The surface this antibody Fv covers on its target, a DUF1801 domain-containing protein from Desulfotomaculum sp., runs from a helical stretch into strands and loops. It offers hydrophobic side chains, a few charges and exposed backbone.

Target sequence: MYTKLIIDTLETLNTFDQIVVQIDQISSELRGRYMIFKARVLLLDGTNLRIYRAWKDGLEVVYNYYWLDQNNQLIIGWDNSHEVKGISTSPHHKHMGKQNIRVASDEITLANILNVIRDKILKS

Starting binder: VH: EVQLVESGGGLVQPDGSLRLSCAVSGYSIDDSALWNWIRQTPGKGLEWVASVRSRRPPAYNPSVKGRITISRDGSKNTFYLQMNSLRAEDTAVYYCAKSTGGFVSGRFDVWGQGTLVTVSS VL: DIQLTQSPSSLSASVGDRVTITCRASKSNSSDLRFFLNWYQQKPGRAPKLLIYAADLLQSGVPSRFSGSGSGTDFTLTISSLQPEDFATYYCQQYNYPKFTFGQGTKVEIK

Backbone model:
Amino acid sequence: MYTKLIIDTLETLNTFDQIVVQIDQISSELRGRYMIFKARVLLLDGTNLRIYRAWKDGLEVVYNYYWLDQNNQLIIGWDNSHEVKGISTSPHHKHMGKQNIRVASDEITLANILNVIRDKILKS
Amino acid sequence: EVQLVESGGGLVQPDGSLRLSCAVSGYSIDDSALWNWIRQTPGKGLEWVASVRSRRPPAYNPSVKGRITISRDGSKNTFYLQMNSLRAEDTAVYYCAKSTGGFVSGRFDVWGQGTLVTVSS
Amino acid sequence: DIQLTQSPSSLSASVGDRVTITCRASKSNSSDLRFFLNWYQQKPGRAPKLLIYAADLLQSGVPSRFSGSGSGTDFTLTISSLQPEDFATYYCQQYNYPKFTFGQGTKVEIK
Repeated sequence: MYTKLIIDTLETLNTFDQIVVQIDQISSELRGRYMIFKARVLLLDGTNLRIYRAWKDGLEVVYNYYWLDQNNQLIIGWDNSHEVKGISTSPHHKHMGKQNIRVASDEITLANILNVIRDKILKS
Repeated sequence: EVQLVESGGGLVQPDGSLRLSCAVSGYSIDDSALWNWIRQTPGKGLEWVASVRSRRPPAYNPSVKGRITISRDGSKNTFYLQMNSLRAEDTAVYYCAKSTGGFVSGRFDVWGQGTLVTVSS
Repeated sequence: DIQLTQSPSSLSASVGDRVTITCRASKSNSSDLRFFLNWYQQKPGRAPKLLIYAADLLQSGVPSRFSGSGSGTDFTLTISSLQPEDFATYYCQQYNYPKFTFGQGTKVEIK
């Protein structure tokens, strides 16, 4: 059951092999009724994407997708792990730049987030 | 439906050369999959030989050290195994196989039926 | 490099028996190996057929009597009630980019 959800995550990453160089630090852990998945994605430009996903009873309840530069400083972070006052998509929001500024985001799927990253990498 | 068909097997003298072909239908070899050669002998069982995909260098089993080259031709939707300096231990059934892209379980989900290569004097 | 050792190398069983085959990896890496551990069935004169991928996911079209489990370095293929068509050789296989490794196989024979 949870294995399929994790494999689907990896399959999504595989469809972005134009920018995905390697995936490592893949782990999963069952904590009570929660399945937790983590991975590090190395990208073509030397940046990396840190993935955290959690499911409860097969339903996604938490995601964190943090795009980091070569010094592991935040470029853009997407998550739903806490409420953000005044953002219409709360709990869905993203973090912008080194100031960690939180803004509304409709980029709530891994594929949408990867499209954003791919467009930014290939535009440079 | 994805199908793989090997050809080019047969009897070869020691130190000879042979080129195997794998014709692919129902999927473009330029898409995001790995294209593989796997061989099987009674003594060693199943042994991965080489893999190729678009946008990445080929990968090889160390056991075939510079004697074997995998390549592909997108215009023919076909990939190849060039084998040189053949030895008795290269006698095997050679399968071509598709694996899902390089970051998913590494499963061989589609196989050809195999082609026999026999190296004899 | 990761080596896979299957146990047993062969077994004899009757139709209806529960069959268990193990696959042990020589080491783990920084990533969880179970997502890259797959099982195949092979009958004489035929290509291998994928049964289980990512340790426990059933391939489309494979009967539900086949199941897989395991984590870390120890993995198991189970046939809950052996059928006449299940007498074959079974292989585990792992992927550690860019290399693939197979276990030596387990032959399941009629008792």

HC and LC mark the binder's heavy and light chains, and residues without a prefix belong to the target. Numbering is sequential along each chain. All structures and binding effects here are predicted by computation, not measured in a laboratory. Each step alters the working design, the best one so far.

## Step 1: CDR-H3 and CDR-L1

What do HC F103E and LC F35Y do together? The predicted effect is negative, so neither stays. The HC phenylalanine lies against N14, D17 and V20 through I23, whereas glutamate only grazes N14, plausibly because its charge suits neither the hydrophobic residues nor acidic D17. The LC tyrosine keeps the ring's contacts with T3, I6, I7 and S28, losing I26 but adding a hydrogen bond to S28.

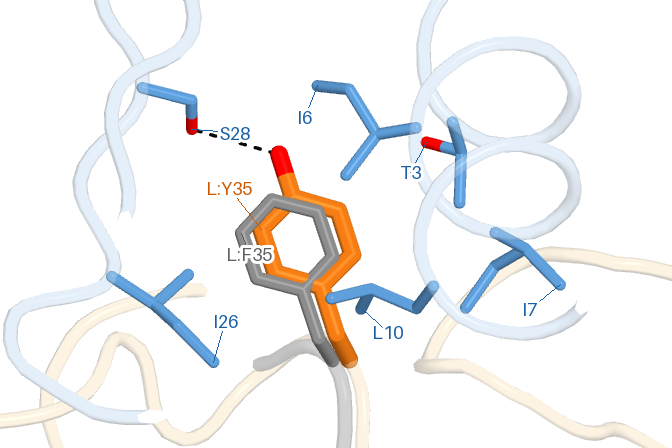
LC F35Y near T3, I6, I7, I26 and S28, with the old side chain gray, the new one orange and target residues blue. Here and below, any dashes link polar atoms that lie close in one sampled model; the discussion ignores those that don't recur across predictions.

## Step 2: CDR-L1 and CDR-L2

How do LC S30N and LC L57I fare? This variant is predicted to bind worse and is dropped. Either residue at LC 30 merely brushes Q25 and I26. Leucine at LC 57 spans T3, K4 and I7, but isoleucine reaches only T3, suggesting that shape matters as well as hydrophobicity.

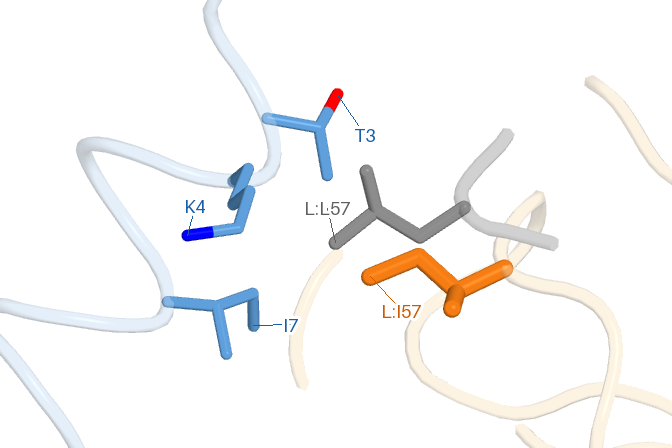
LC L57I beside T3, K4 and I7.

## Step 3: CDR-H1 and CDR-L1

What if HC S32R accompanies LC F35Y? The predicted effect is positive, and both enter the working design. The serine scarcely reached N14 and D17, while the longer arginine rests against T15. The tyrosine again trades its I26 contact for a hydrogen bond to S28. Either substitution, or both, could be responsible.

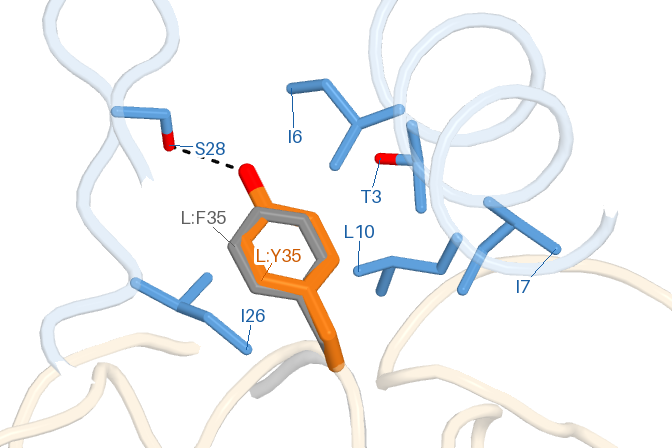
LC F35Y among T3, I6, I7, I26 and S28.

## Step 4: Two arginines

What follows from reverting with HC R32S while adding LC R34L? The result is predicted to bind much worse, so both arginines stay. Serine exchanges the T15 contact for hydrogen bonds to D17 and the N14 backbone. LC R34 had no stable target contact, and leucine only skims T3. Nearby, LC S31 loses its bonds to the Q25 and I26 backbone, which may contribute.

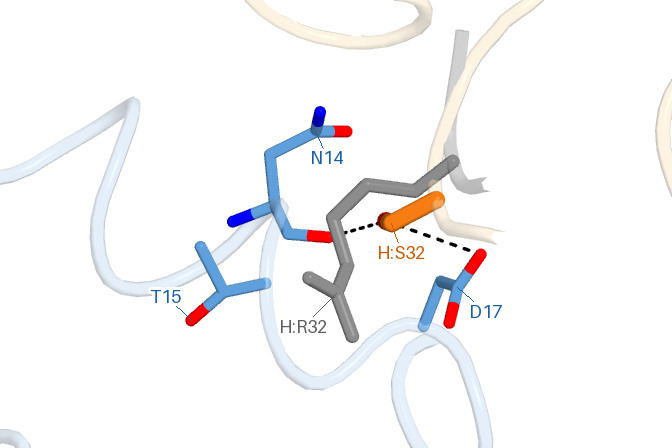
HC R32S with N14, T15 and D17.

## Step 5: CDR-L1 and CDR-L3

And LC R34L paired with LC Y97P? The predicted effect is strongly negative, and both are discarded. No reliable bound structure emerges, so the new contacts are unknown. Proline removes a ring that lay against Q22 and might distort CDR-L3, though LC R34L could also be at fault.

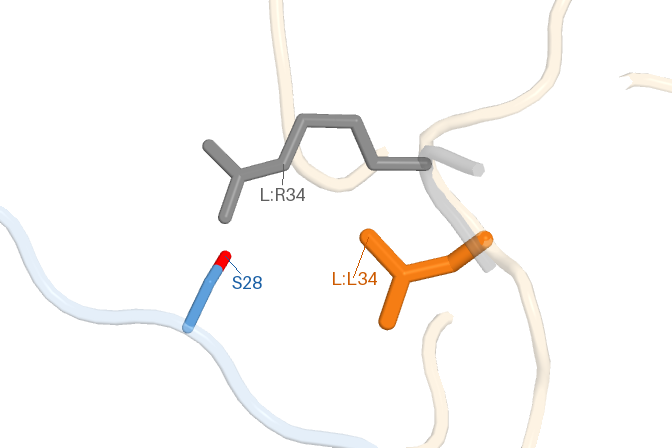
LC R34L near S28.

## Step 6: A charge and a ring

What happens with HC R107K and LC F36I? The pair is predicted to bind far worse and is set aside. In CDR-H3, lysine keeps the charge but loses arginine's salt bridge to E11, perhaps for lack of reach. In CDR-L1, isoleucine loses the ring's contact with I26. HC V104 also comes away from E11 and N14.

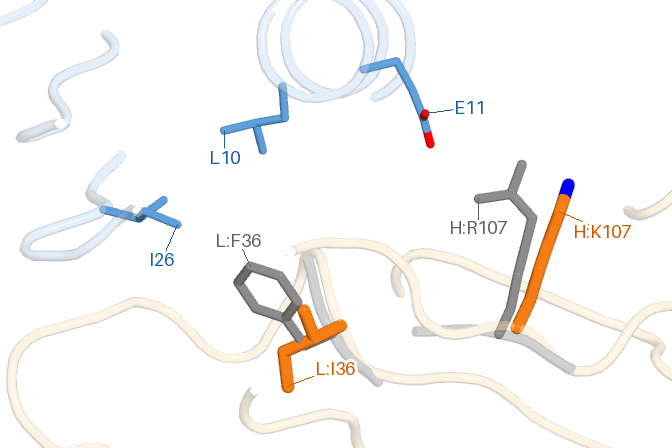
LC F36I and HC R107K with L10, E11 and I26.

## Step 7: One hydroxyl

What does HC F103Y do alone? Its predicted effect is negative, so phenylalanine remains. Tyrosine gives up the backbone hydrogen bond to N14 and the broad packing around it, leaving a glancing touch on N14. The site may have no room for the added hydroxyl.

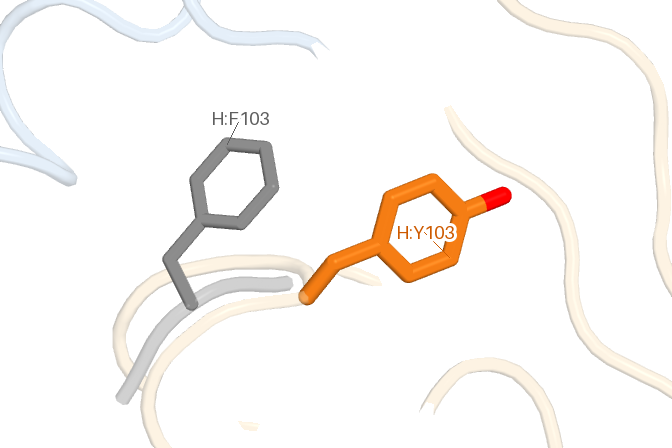
HC F103Y, with the old binder laid onto the new pose and no target residue close enough to draw.

## Step 8: CDR-H2 and CDR-L1

How about HC R53K with LC S31N? This design is predicted to bind better, and both carry forward. HC R53 had only faint contact with N14 and D17 in the working design, and lysine restores the D17 salt bridge present at the start. Asparagine keeps serine's bonds to the Q25 and I26 backbone, adds one to I23's and leans on D24. An amide suits exposed backbone, although its share of the gain is unknown.

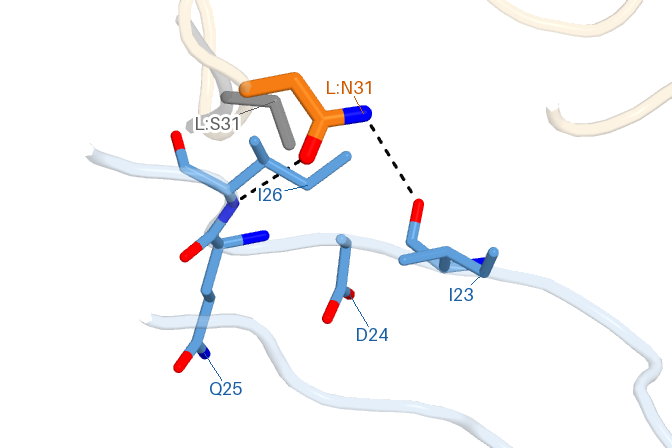
LC S31N alongside I23, D24, Q25 and I26.

## Step 9: Acids to amides

What comes of LC D32N and LC D56Q? A large negative effect is predicted, and the aspartates stay. Direct contacts don't explain it: LC 32 still holds I26 and S28, and LC 56 still holds T3. Removing the charges may act indirectly, since LC N31 loses its bonds to the I23 and I26 backbone.

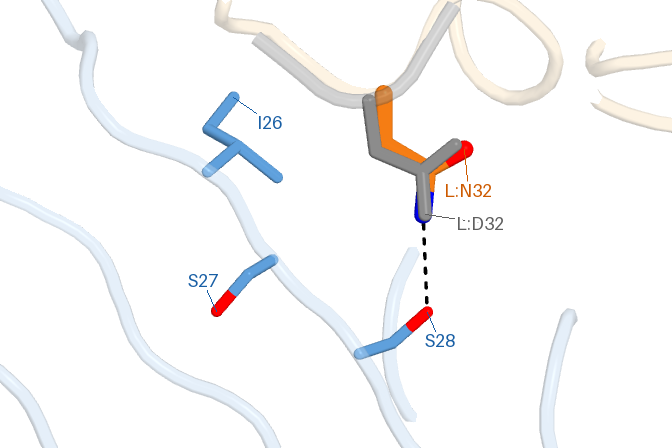
LC D32N beside I26, S27 and S28.

## Step 10: Two light-chain loops

Where do LC N31K and LC L57T lead? The variant is predicted to bind much worse and is not kept. Of asparagine's bonds to the target backbone, lysine retains only the one to I23. The smaller threonine hardly reaches T3 and I7, where leucine sat closely. Both losses plausibly matter.

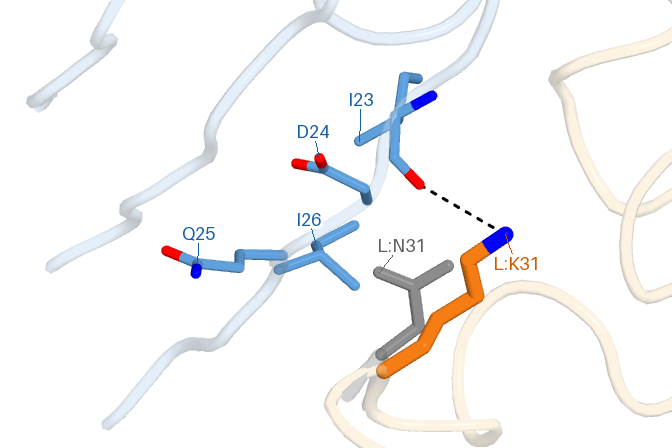
LC N31K with I23, D24, Q25 and I26.

## Step 11: The framework

Does LC Y53L make a difference? The predicted effect is roughly neutral, and the working design keeps tyrosine. That framework ring only brushes K4 and I7, and leucine makes no lasting contact, so there was probably little to lose.

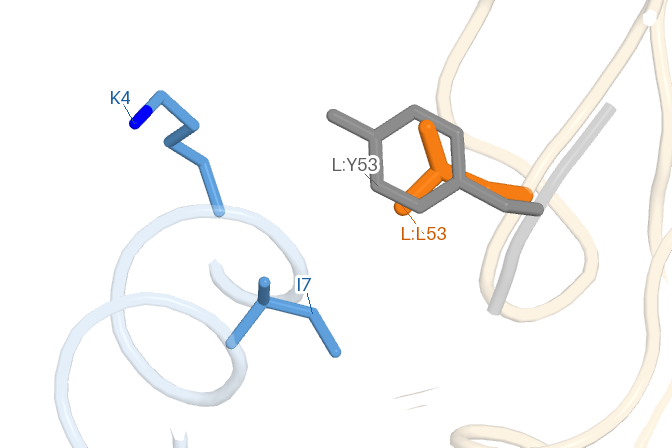
LC Y53L near K4 and I7.

## Step 12: A glycine in CDR-H3

What does HC G102N change? The predicted effect is positive, and it joins the working design. This substitution earns the credit alone, but the contacts don't say why: both residues hydrogen-bond to N14 through their backbone. Asparagine is less flexible than glycine and might steady the loop.

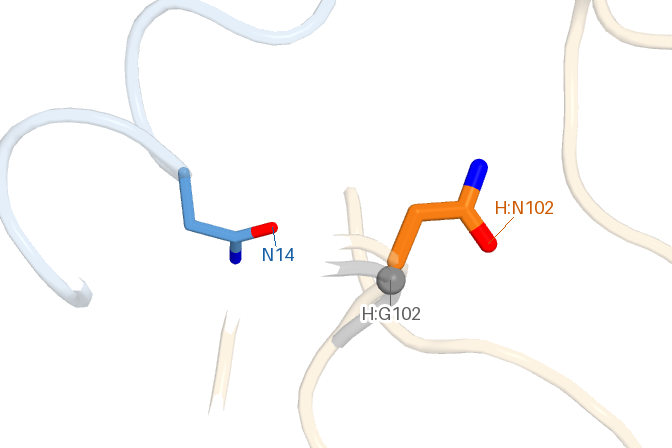
HC G102N next to N14.

## Step 13: Two aromatic positions

How does the binder take HC F103P and LC Y35H? It is predicted to bind far worse, and neither is adopted. The complex cannot be modelled with confidence. Proline lacks the aromatic ring that covered V20, V21 and I23, while histidine offers I6 and I7 a smaller, more polar surface, so either could contribute.

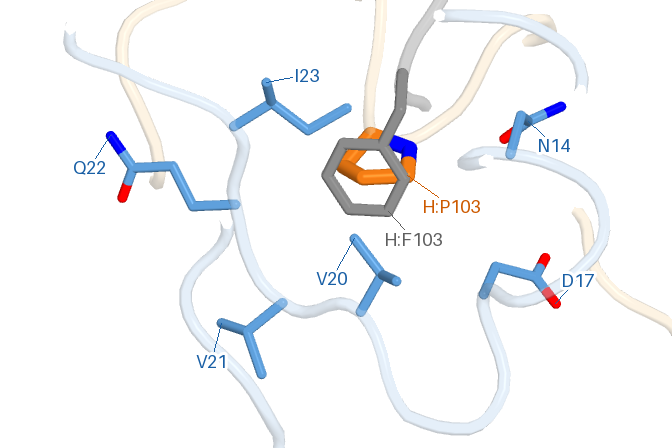
HC F103P with N14, D17 and V20 through I23.

## Step 14: Valine and leucine

What about HC F103V plus LC N31L? The predicted effect is sharply negative, leaving the working design unchanged. Valine holds only N14 and V20 of the ring's wider footprint. Leucine lies along D24 through I26, but its side chain cannot make asparagine's hydrogen bonds. New bonds from HC R56 and LC S30 apparently do not compensate.

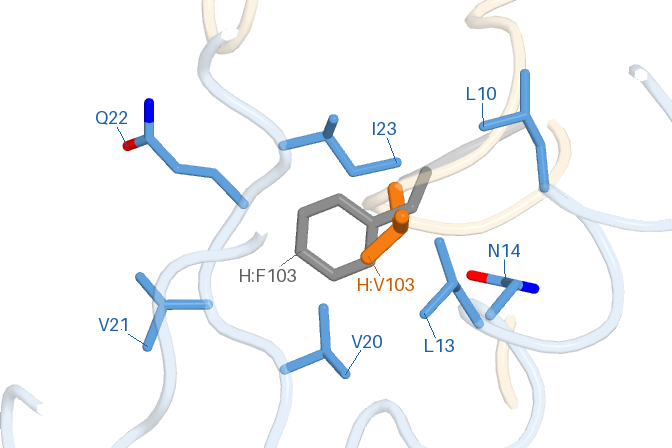
HC F103V among L10, N14 and V20 through I23.

## Step 15: Two asparagines

What results from LC Y35N and LC D56N? This pair is predicted to bind much worse and is dropped. Tyrosine covered T3, I6, I7 and S28, and aspartate hydrogen-bonded to T3, yet each asparagine only grazes T3. The disruption seems to spread, as HC F103 loses its backbone bond to N14.

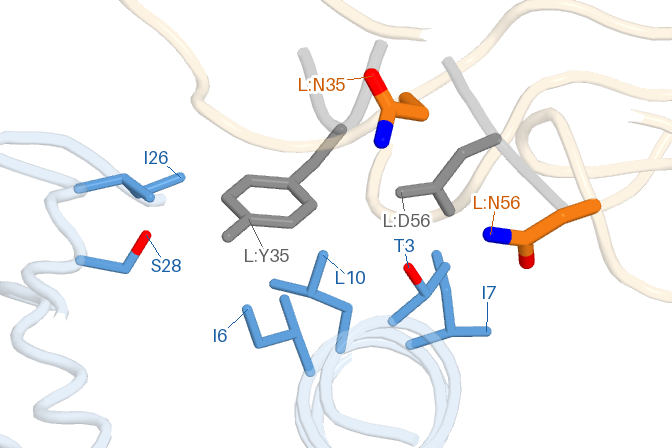
LC Y35N and LC D56N near T3, I6, I7 and S28.

## Step 16: Isoleucine and serine

And LC Y35I with LC D56S? The predicted effect is negative, so neither is retained. Isoleucine keeps only I6 of tyrosine's contacts, and serine loses the hydrogen bond to T3. The remaining hydrophobic contact might be why the setback is milder than with asparagines.

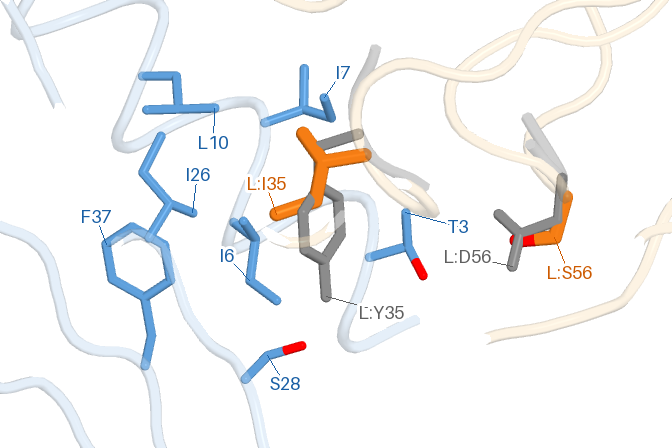
LC Y35I and LC D56S near T3, I6, I7 and S28.

## Step 17: Isoleucine and leucine

How do HC F103I and LC S30L turn out? The variant is predicted to bind far worse and is rejected. Isoleucine keeps the backbone bond to N14 and picks up Q22, but stops packing against N14 and V21. Leucine loses serine's faint touch on D24 through I26, and neighboring LC N31 loses its bond to I26. Either site could account for the decline.

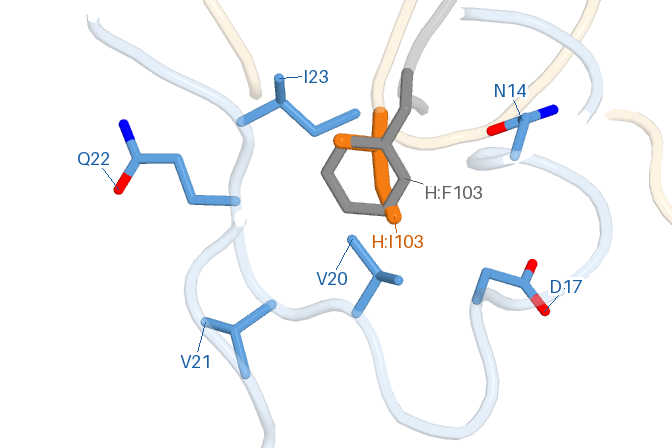
HC F103I with N14, D17 and V20 through I23.

## What the target wants

The best design comes from step 12 and is predicted to bind far better than the start, with a confidently modelled interface. It carries HC S32R, HC R53K, HC G102N, LC S31N and LC F35Y.

Final binder: VH: EVQLVESGGGLVQPDGSLRLSCAVSGYSIDDRALWNWIRQTPGKGLEWVASVKSRRPPAYNPSVKGRITISRDGSKNTFYLQMNSLRAEDTAVYYCAKSTGNFVSGRFDVWGQGTLVTVSS VL: DIQLTQSPSSLSASVGDRVTITCRASKSNSNDLRYFLNWYQQKPGRAPKLLIYAADLLQSGVPSRFSGSGSGTDFTLTISSLQPEDFATYYCQQYNYPKFTFGQGTKVEIK

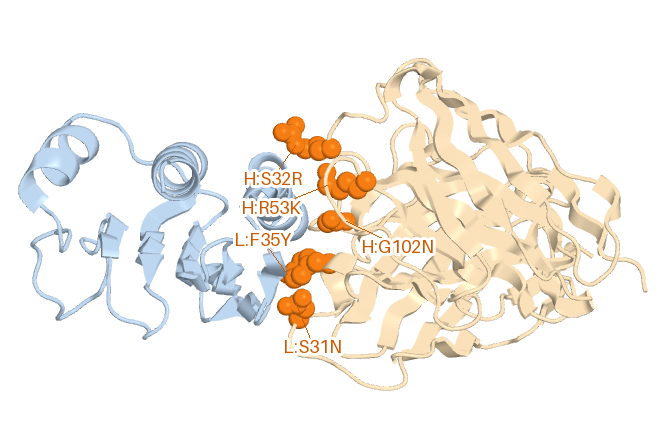
The final complex, with the target pale blue, the binder pale orange and side chains that differ from the start as orange spheres.

On the heavy chain, the predictions favor phenylalanine at HC 103 over the patch around V20, V21 and I23, with asparagine at HC 102 and CDR-H3 backbone bonds to N14. Positive side chains meet the acids, HC K53 at D17 and HC R107 at E11, while the long HC R32 reaches T15.

On the light chain, they favor an amide at LC 31 for the exposed backbone of I23, Q25 and I26, rings at LC 35 and LC 36 for the hydrophobic surface of I6, I7 and I26, and leucine at LC 57 along the helix. They also favor keeping LC D32, LC R34 and LC D56. All these light-chain preferences come from paired substitutions, so each is tentative.

The predictions argue against replacing HC F103, even with tyrosine, against shrinking the light-chain rings, and against giving up hydrogen bonds to the target backbone. They also caution against treating leucine and isoleucine, or arginine and lysine, as interchangeable on this surface.